# Exploring a nanobody interface with a peptidase domain

The target is a Peptidase S24/S26A/S26B/S26C domain-containing protein from Eubacteriales.

Target sequence: MCEVKKIKAAEMFPAVKEILGDGGRVWITVTGMSMYPFLREDEDCVELSPARIDTIKRGDIVLIQRVTGEYILHRVLRKEKDCFYIIGDAQRRIEGPLRAGQLIAAVTAVKRSNCRFACRNKLWKLLVAVWMNIIPLRRVIIKGLRFAARIRRAVVKPA

Starting nanobody (both chains numbered sequentially): QVQLVESGGGLVQTGGSLRLSCAASGRDFGEYLMGWFRQAPGKEREFVSSIFWGRGRTFYANSVKGRFTISRDNAKNTVYLQMNSLKAEDTAVYYCAAVELSLESGEPTIRVKYWGQGTQVTVSS

Backbone model:
Amino acid sequence: MCEVKKIKAAEMFPAVKEILGDGGRVWITVTGMSMYPFLREDEDCVELSPARIDTIKRGDIVLIQRVTGEYILHRVLRKEKDCFYIIGDAQRRIEGPLRAGQLIAAVTAVKRSNCRFACRNKLWKLLVAVWMNIIPLRRVIIKGLRFAARIRRAVVKPA
Amino acid sequence: QVQLVESGGGLVQTGGSLRLSCAASGRDFGEYLMGWFRQAPGKEREFVSSIFWGRGRTFYANSVKGRFTISRDNAKNTVYLQMNSLKAEDTAVYYCAAVELSLESGEPTIRVKYWGQGTQVTVSS
Repeated sequence: MCEVKKIKAAEMFPAVKEILGDGGRVWITVTGMSMYPFLREDEDCVELSPARIDTIKRGDIVLIQRVTGEYILHRVLRKEKDCFYIIGDAQRRIEGPLRAGQLIAAVTAVKRSNCRFACRNKLWKLLVAVWMNIIPLRRVIIKGLRFAARIRRAVVKPA
Repeated sequence: QVQLVESGGGLVQTGGSLRLSCAASGRDFGEYLMGWFRQAPGKEREFVSSIFWGRGRTFYANSVKGRFTISRDNAKNTVYLQMNSLKAEDTAVYYCAAVELSLESGEPTIRVKYWGQGTQVTVSS
């Protein structure tokens, strides 16, 4: 019975960048709620793969580094000639312009529980496409999903 | 059922060497980083070393760089920590850990998912 321990590891992300630069892949655990409902905090892991600005597309989930140093995992909203814009799935605020140098990786697979699925999955892509076209409705839908989840826990699970 | 079993601890003289082993069982750890932490008397448990899966890339706390070497045998699900040039400051209980890499408020973070029971390392003059 061990307490979860969190340790800052800023020095490990240069190694992540090296692995990606060599064509490798790295898994990270999803944290925060900005990619809800598609990525679940402390439940999902994502596979990071090499990415270039010329290969990413609207709807891809990307890892970027802000000029202030933070690493952010959000969905590509659109690309322009020399920059791109991102948005969290649980947000309506667009972030950008971002430059090619800020792009660290793209997410190519998600693992939830013991199930792994690729982001190229047809149903997944359909759900993403719908989600990206209903940004004004996101808050209502997310509130509904969270309310339903609370009710399910109260009714189905003991205590 | 996940188990991490450390071995190889003991008493050693300053300047000596010791090799710790951690056998992991109960599941495939290919998605986790494996690492070592230590807790000296009166101190908080601190990061020592970790190894990335698949590529063998390694990471060390500044206090042990150049003296400690982490390695992994993927076929045996076993992680090793070779400790050379040991100092009195290295005296601690050493814990094997299975860790996840994550981003906490935009910062890279190690989260310890599973802990071993620990093995005592004592460095004497």

Every structure here is a computed model, so all binding outcomes are predictions rather than measurements.

## 1. What does L103P do?

The binder's Leu103, in the CDR3 loop, rests against target Phe13, Ile28 and Tyr71 and makes a backbone hydrogen bond to Thr31.

Prediction: The variant ranks far worse than the start, with no reliable binding position. Proline shortens the side chain and restricts the backbone, which this loop may not accommodate.

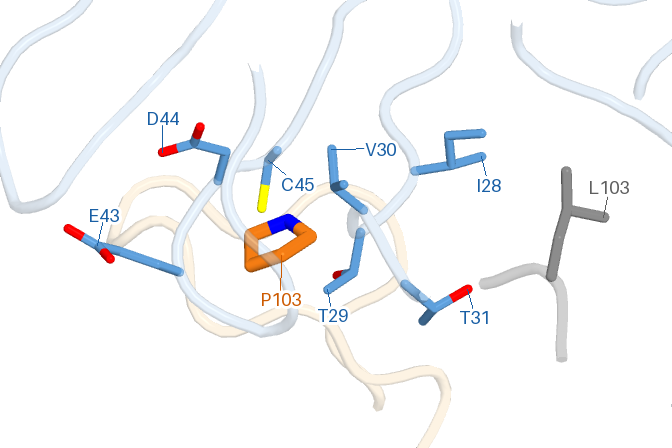
L103P overlaid on the earlier pose near target Ile28 and Thr31, with the old side chain gray, the new one orange and target residues blue. The close-ups each come from a single predicted structure, whose polar contacts are dashed; some don't hold up in repeat predictions, and the text doesn't count them.

## 2. What about L103P+I110M?

The same proline joins a second CDR3 substitution. Binder Ile110 touches target Ala9 and Met12, and its backbone pairs with that of Ile7.

Prediction: Affinity is again expected to fall sharply, and the placement is uncertain. Proline alone did as much, so this says little about methionine.

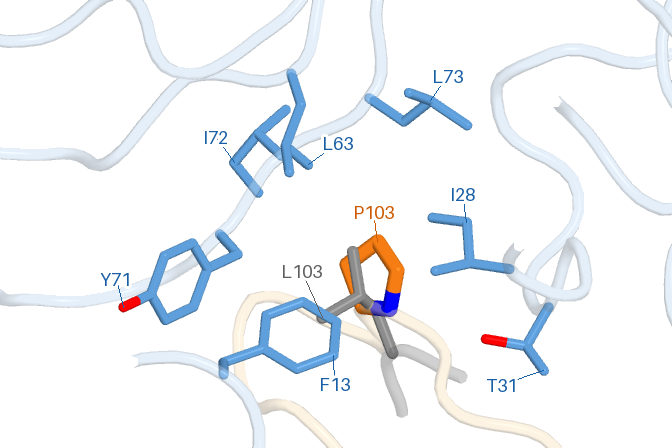
L103P with target Phe13, Ile28 and Tyr71.

## 3. How does G106A fare?

Binder Gly106, also in CDR3, shares a backbone hydrogen bond with target Tyr71.

Prediction: This ranks far below the start and yields no trustworthy complex. The loop may need a backbone shape that glycine adopts more easily, or lack room for a methyl group.

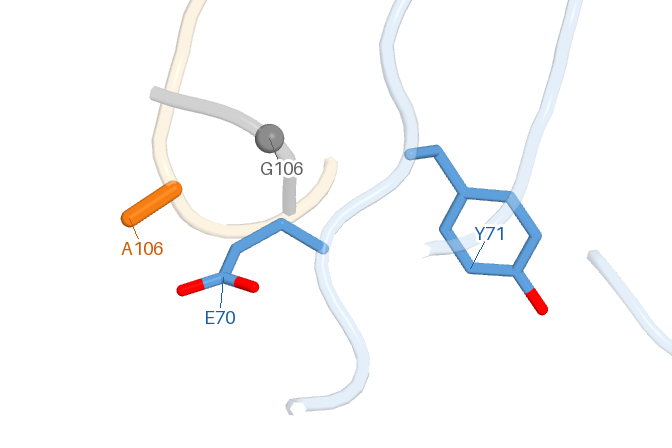
G106A overlaid on the earlier pose beside target Glu70 and Tyr71.

## 4. What happens with G54V+R55G+P108W+I110M?

In CDR2, Gly54 has no consistent contact and Arg55 leans on target Ile19. In CDR3, Pro108 touches target Ala10, Phe13 and Tyr71, while Ile110 meets Ala9 and Met12.

Prediction: The variant ranks better and becomes the best design so far.

Trp108 keeps the backbone bond to target Ala9 and spreads across Phe13, Val16, Ile28, Leu63 and Tyr71. Met110 lies against Ile7 and Ala9, Val54 grazes Ile19, and Gly55 makes no lasting contact. Filling a hydrophobic pocket with tryptophan plausibly helps, though no substitution is tested alone.

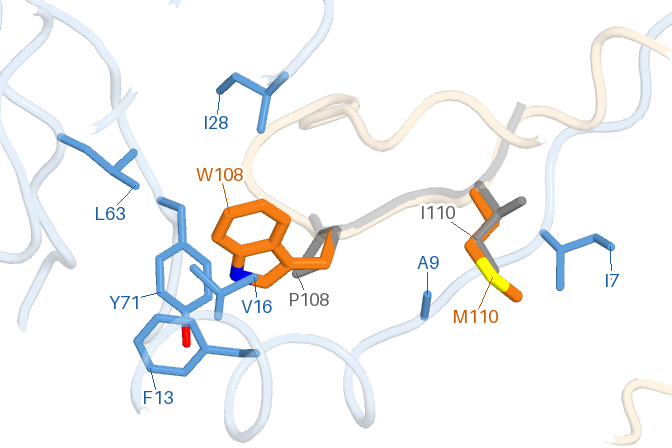
P108W+I110M with target Ile7, Phe13, Val16, Ile28, Leu63 and Tyr71.

## 5. Where does R57L+L103Y+W108M+M110L lead?

Binder Arg57, in CDR2, touches target Ile19 and forms a salt bridge with Asp22. Leu103 contacts Tyr71, Trp108 occupies the pocket, and Met110 meets Ile7 and Ala9.

Prediction: A large reduction in affinity is expected, with no dependable pose. Losing the broad tryptophan ring is one possible cause among several.

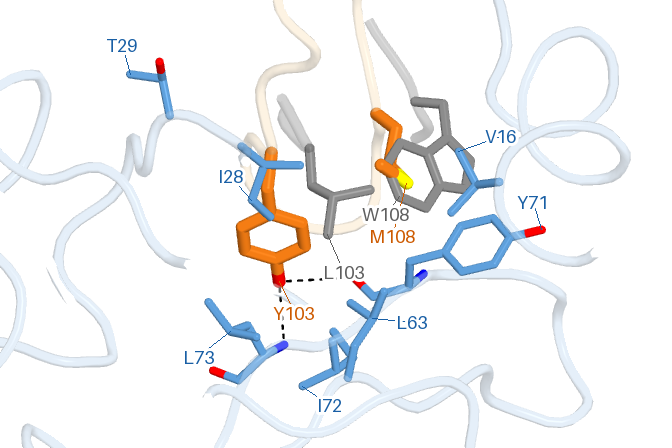
W108M+L103Y with target Val16, Ile28, Leu63 and Tyr71.

## 6. What is the effect of L101F?

Binder Leu101, in CDR3, sits against target Met12 and Ile28, its backbone bonded to Thr29.

Prediction: It ranks worse than the best design so far. Phe101 keeps those contacts and reaches target Val16, but binder Trp108 loses its hold on that same residue. The two rings may compete for space.

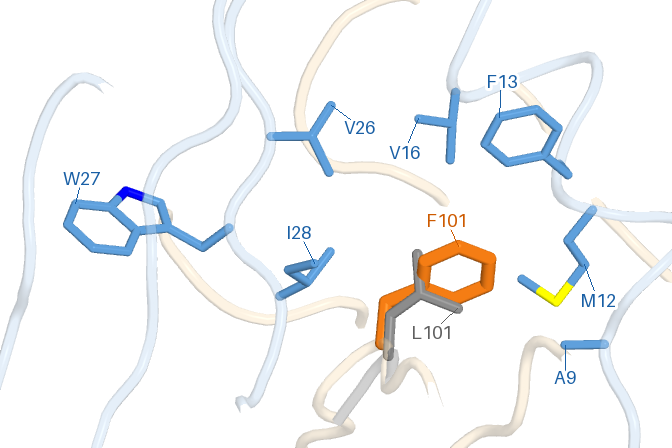
L101F with target Met12, Val16 and Ile28.

## 7. Does R57K matter?

Binder Arg57 lies along target Ile19 and pairs with Asp22.

Prediction: The ranking is essentially unchanged, so arginine stays. Lysine preserves both interactions and adds a salt bridge to target Glu18, suggesting that either long, positive side chain fits.

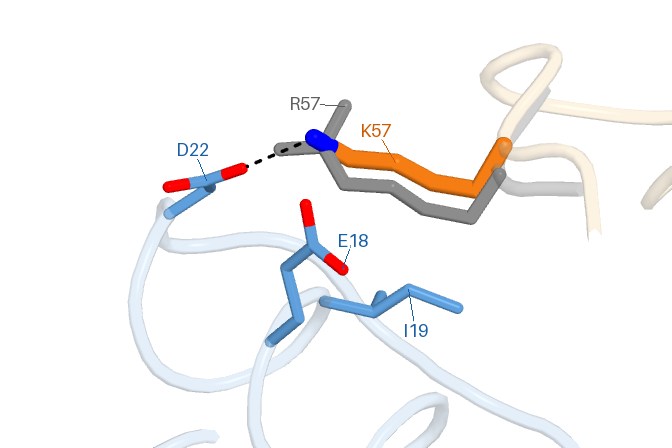
R57K with target Glu18, Ile19 and Asp22.

## 8. How does E100Q+S102A compare?

Both CDR3 residues, Glu100 and Ser102, press against target Thr29.

Prediction: The pair is expected to enhance affinity and is carried forward.

Gln100 still touches Thr29, while Ala102 only brushes Thr29 and Thr31. The contacts offer no clear explanation. Removing a charge and a hydroxyl could make this stretch easier to bury, but either substitution might be responsible.

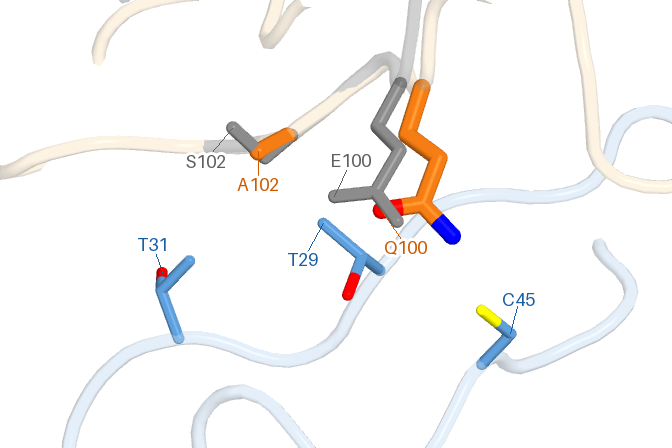
E100Q+S102A with target Thr29, Thr31 and Cys45.

## 9. What does L103P do in this background?

Binder Leu103 now touches target Tyr71 and retains its backbone bond to Thr31.

Prediction: This time proline ranks better, giving a new best design so far.

Pro103 settles against target Ile28 and keeps the Thr31 bond. In CDR1, binder Asp28 and Glu31 gain salt bridges to target Arg116. Since Trp108 arrived, leucine has not been touching Phe13, so there may be less to lose by replacing it. A substitution's value can reverse as its neighbors change.

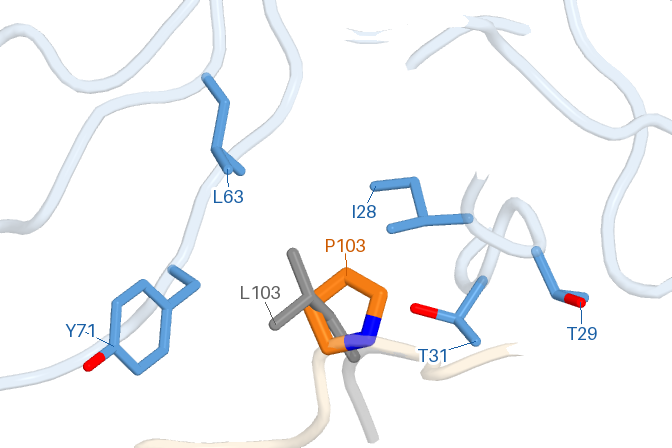
L103P with target Ile28, Thr31 and Tyr71.

## 10. What follows from K113H?

Binder Lys113, near the end of CDR3, hydrogen-bonds to target Thr29.

Prediction: Affinity is expected to hold steady, and lysine is retained. Histidine makes the same bond, so a full positive charge seems unnecessary here.

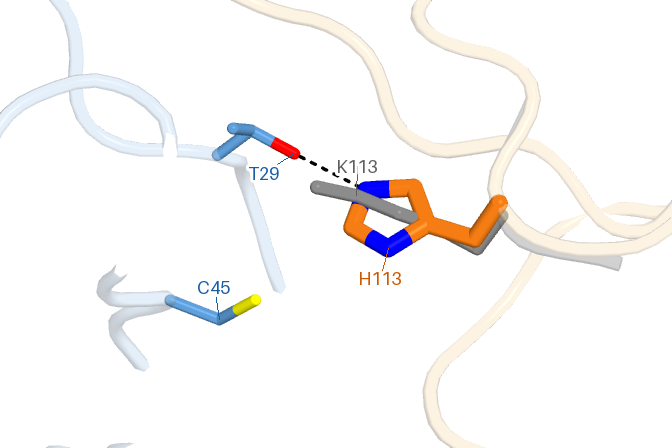
K113H with target Thr29 and Cys45.

## 11. What about R57F+R111E?

Binder Arg57 covers target Pro14, Ala15 and Glu18, forming a salt bridge with the last. Arg111, in CDR3, touches target Thr29 and pairs with Asp42.

Prediction: The variant ranks far worse.

Phe57 keeps the packing, but both salt bridges disappear, and Glu111 only skims target Glu3 and Val4. Reversing the charge opposite Asp42 is a likely culprit, although it is not tested separately.

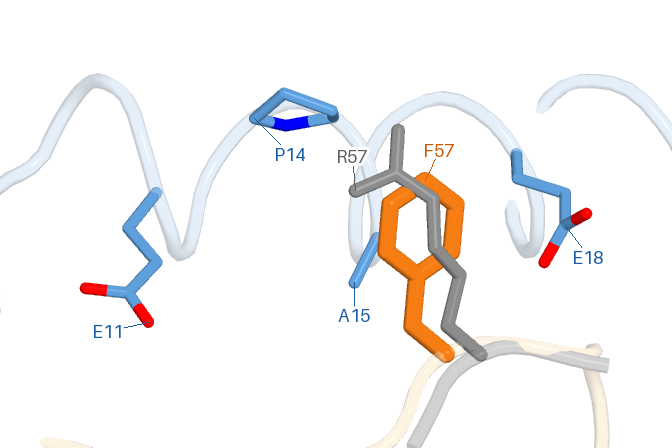
R57F with target Pro14, Ala15 and Glu18.

## 12. How does R57I+E107T fare?

Binder Arg57 pairs with target Glu18, while Glu107 in CDR3 packs and forms a salt bridge with target Lys8.

Prediction: It ranks about level with the best design so far, which stands.

Ile57 touches just Ala15, and Thr107 grazes Ala10 and Tyr71. Both salt bridges appear dispensable, which points further toward R111E as the trouble in the previous variant.

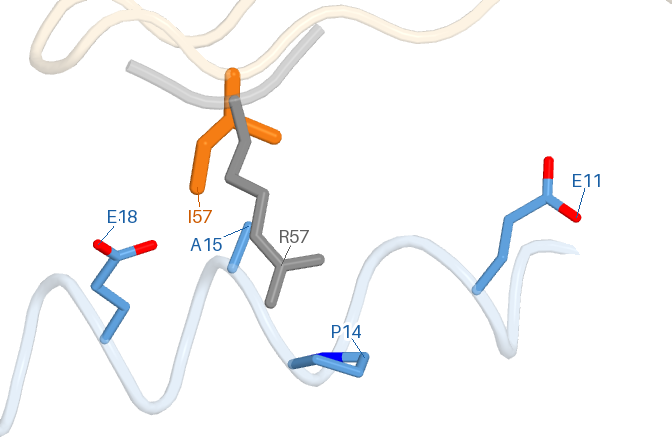
R57I with target Pro14, Ala15 and Glu18.

## 13. What does E107T do alone?

This replaces binder Glu107, the partner of target Lys8, while leaving Arg57 in place.

Prediction: No real change in affinity is expected, and glutamate stays. Threonine again makes only glancing contact. The lost salt bridge may be worth little because water competes for both charges.

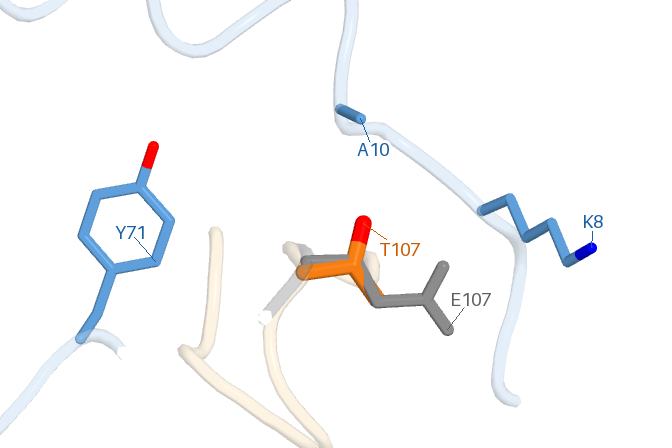
E107T with target Lys8, Ala10 and Tyr71.

## 14. What happens with E104D+K113H?

Binder Glu104, in CDR3, pairs with target Lys6 and touches Thr31. Lys113 bonds to Thr29.

Prediction: The ranking barely moves, and neither substitution is kept.

The shorter Asp104 loses Thr31 but still reaches Lys6. His113 holds the Thr29 bond and meets target Met1. Preserving the polar partnerships probably makes these swaps tolerable.

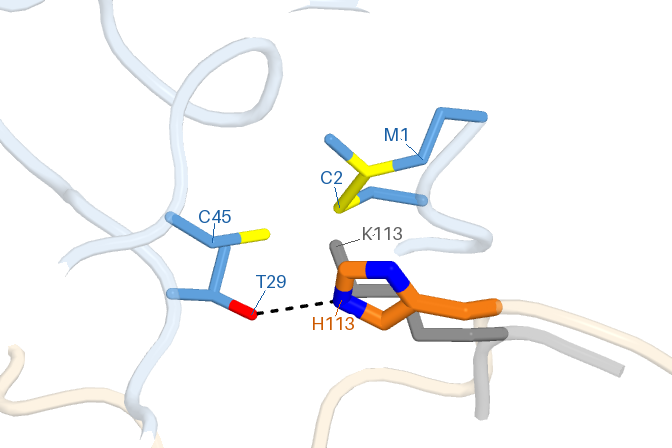
K113H with target Met1, Thr29 and Cys45.

## 15. Where does E31D+R57K+F59D+T109R lead?

Binder Glu31 engages target Trp27, Lys111 and Arg116, and Arg57 pairs with Glu18. Phe59, in CDR2, covers target Glu11, Met12 and Ala15. Thr109, in CDR3, touches Ile7.

Prediction: These substitutions are expected to reduce affinity greatly.

Asp31 and Lys57 keep their salt bridges. Asp59, however, retains only Met12, and Arg109 brings a positive charge close to target Lys6. Lost aromatic packing and charge repulsion could both contribute.

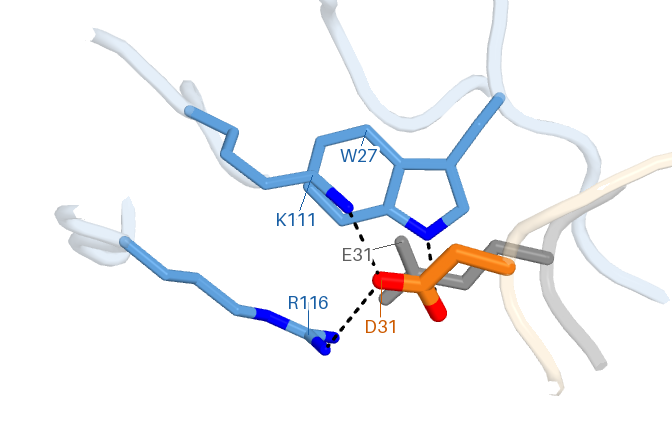
E31D with target Trp27, Lys111 and Arg116.

## 16. What is the effect of G30D?

Binder Gly30, in CDR1, has no persistent contact with the target.

Prediction: The variant ranks worse.

Asp30 gains a salt bridge to target Arg116, but binder Glu31 loses its hydrogen bond to Trp27. That bond also vanishes in variants that rank level, so it is an incomplete explanation. The loop may prefer glycine's flexibility, or already carry enough negative charge.

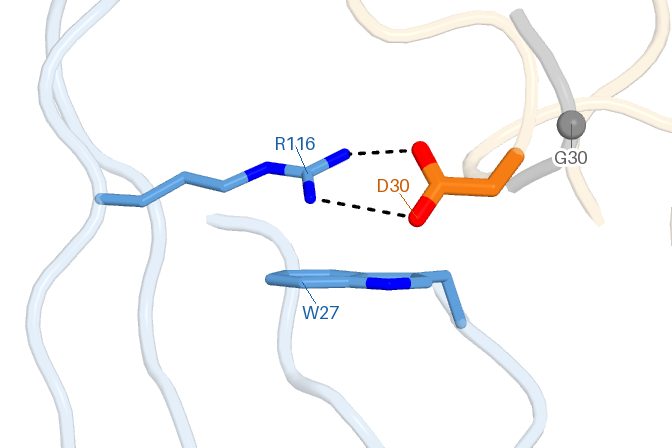
G30D with target Trp27 and Arg116.

## 17. How does E31Y+F59I+W108I+T109F compare?

Binder Glu31 pairs with target Lys111 and Arg116, and Phe59 covers Glu11, Met12 and Ala15. Trp108 fills the hydrophobic pocket, and Thr109 touches Ile7.

Prediction: It ranks far below the best design so far.

Tyr31 keeps touching its neighbors but forms no salt bridges, Ile59 preserves its contacts, and Phe109 shifts to target Lys8. Ile108 loses Ile28, Leu63, Tyr71 and the backbone bond to Ala9. An underfilled pocket is a reasonable suspect, though the effects cannot be separated.

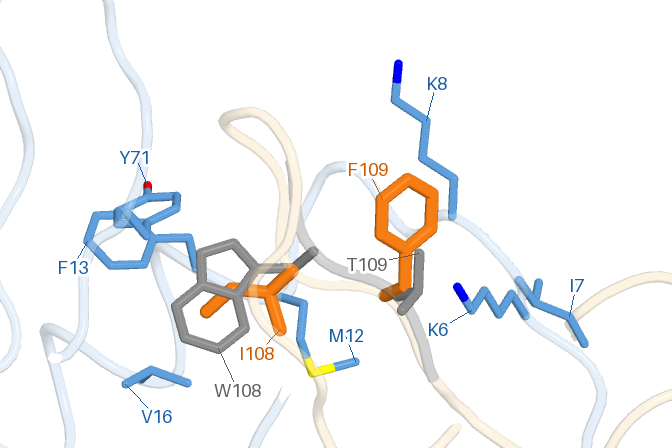
W108I+T109F with target Lys8, Met12, Phe13, Val16 and Tyr71.

## 18. Does L33I matter?

Binder Leu33, in CDR1, makes only light contact with target Met12.

Prediction: Expected affinity is much the same, so leucine remains. Ile33 packs against Met12 while framework Phe47 loses its contact there, perhaps an even trade.

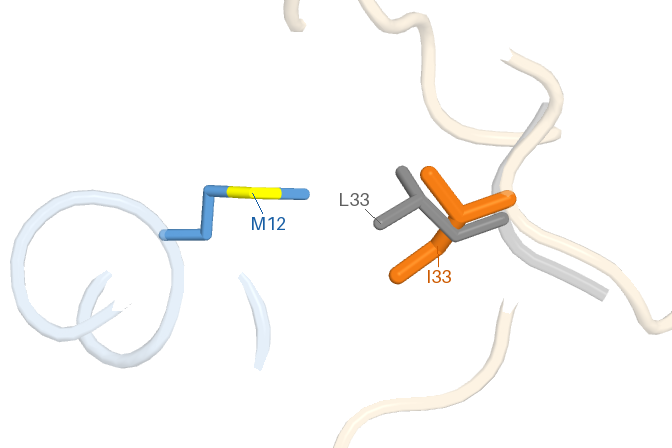
L33I beside target Met12.

## The resulting design

The best design overall is variant 9, carrying G54V+R55G+E100Q+S102A+L103P+P108W+I110M. It ranks far better than the start, and its interface is predicted with confidence.

Final sequence: QVQLVESGGGLVQTGGSLRLSCAASGRDFGEYLMGWFRQAPGKEREFVSSIFWVGGRTFYANSVKGRFTISRDNAKNTVYLQMNSLKAEDTAVYYCAAVQLAPESGEWTMRVKYWGQGTQVTVSS

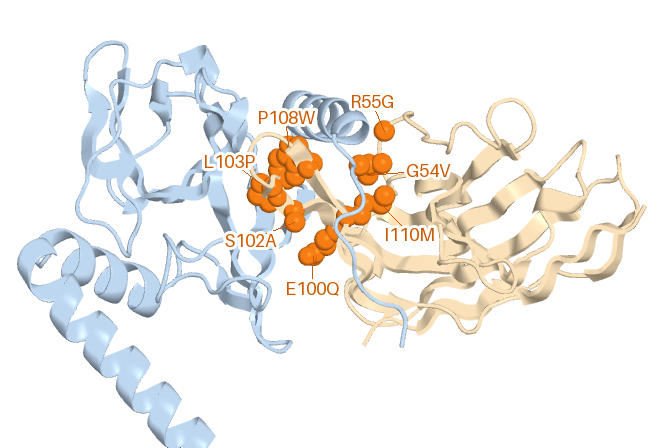
The final complex, with the target pale blue, the binder pale orange and the changed side chains as orange spheres.

## What this target wants from a binder

The predictions favor a CDR3 that combines backbone pairing with hydrophobic packing. Binder positions 101, 103, 108 and 110 make backbone bonds to target Thr29, Thr31, Ala9 and Ile7, respectively. A large aromatic at 108 suits the pocket formed by target Phe13, Ile28, Leu63 and Tyr71. Alongside it, the models favor leucine at 101 and, as a pair, neutral Gln100 and small Ala102. Proline at 103 helps only in the remodeled loop.

Around this core, the favored design places hydrophobic CDR2 residues at 52, 54 and 59 against the target helix bearing Met12, Ala15 and Ile19. Acidic binder residues 28 and 31 face target Lys111 and Arg116, and binder Arg111 meets Asp42. Binder positions 33, 57, 104, 107 and 113 tolerate some variation.

The predictions argue against phenylalanine at 101, aspartate at 30 and, at least in the starting loop, alanine at 106. Evidence from combined substitutions also cautions against shrinking Trp108, making 59 or 111 acidic, or placing a positive charge at 109 near target Lys6.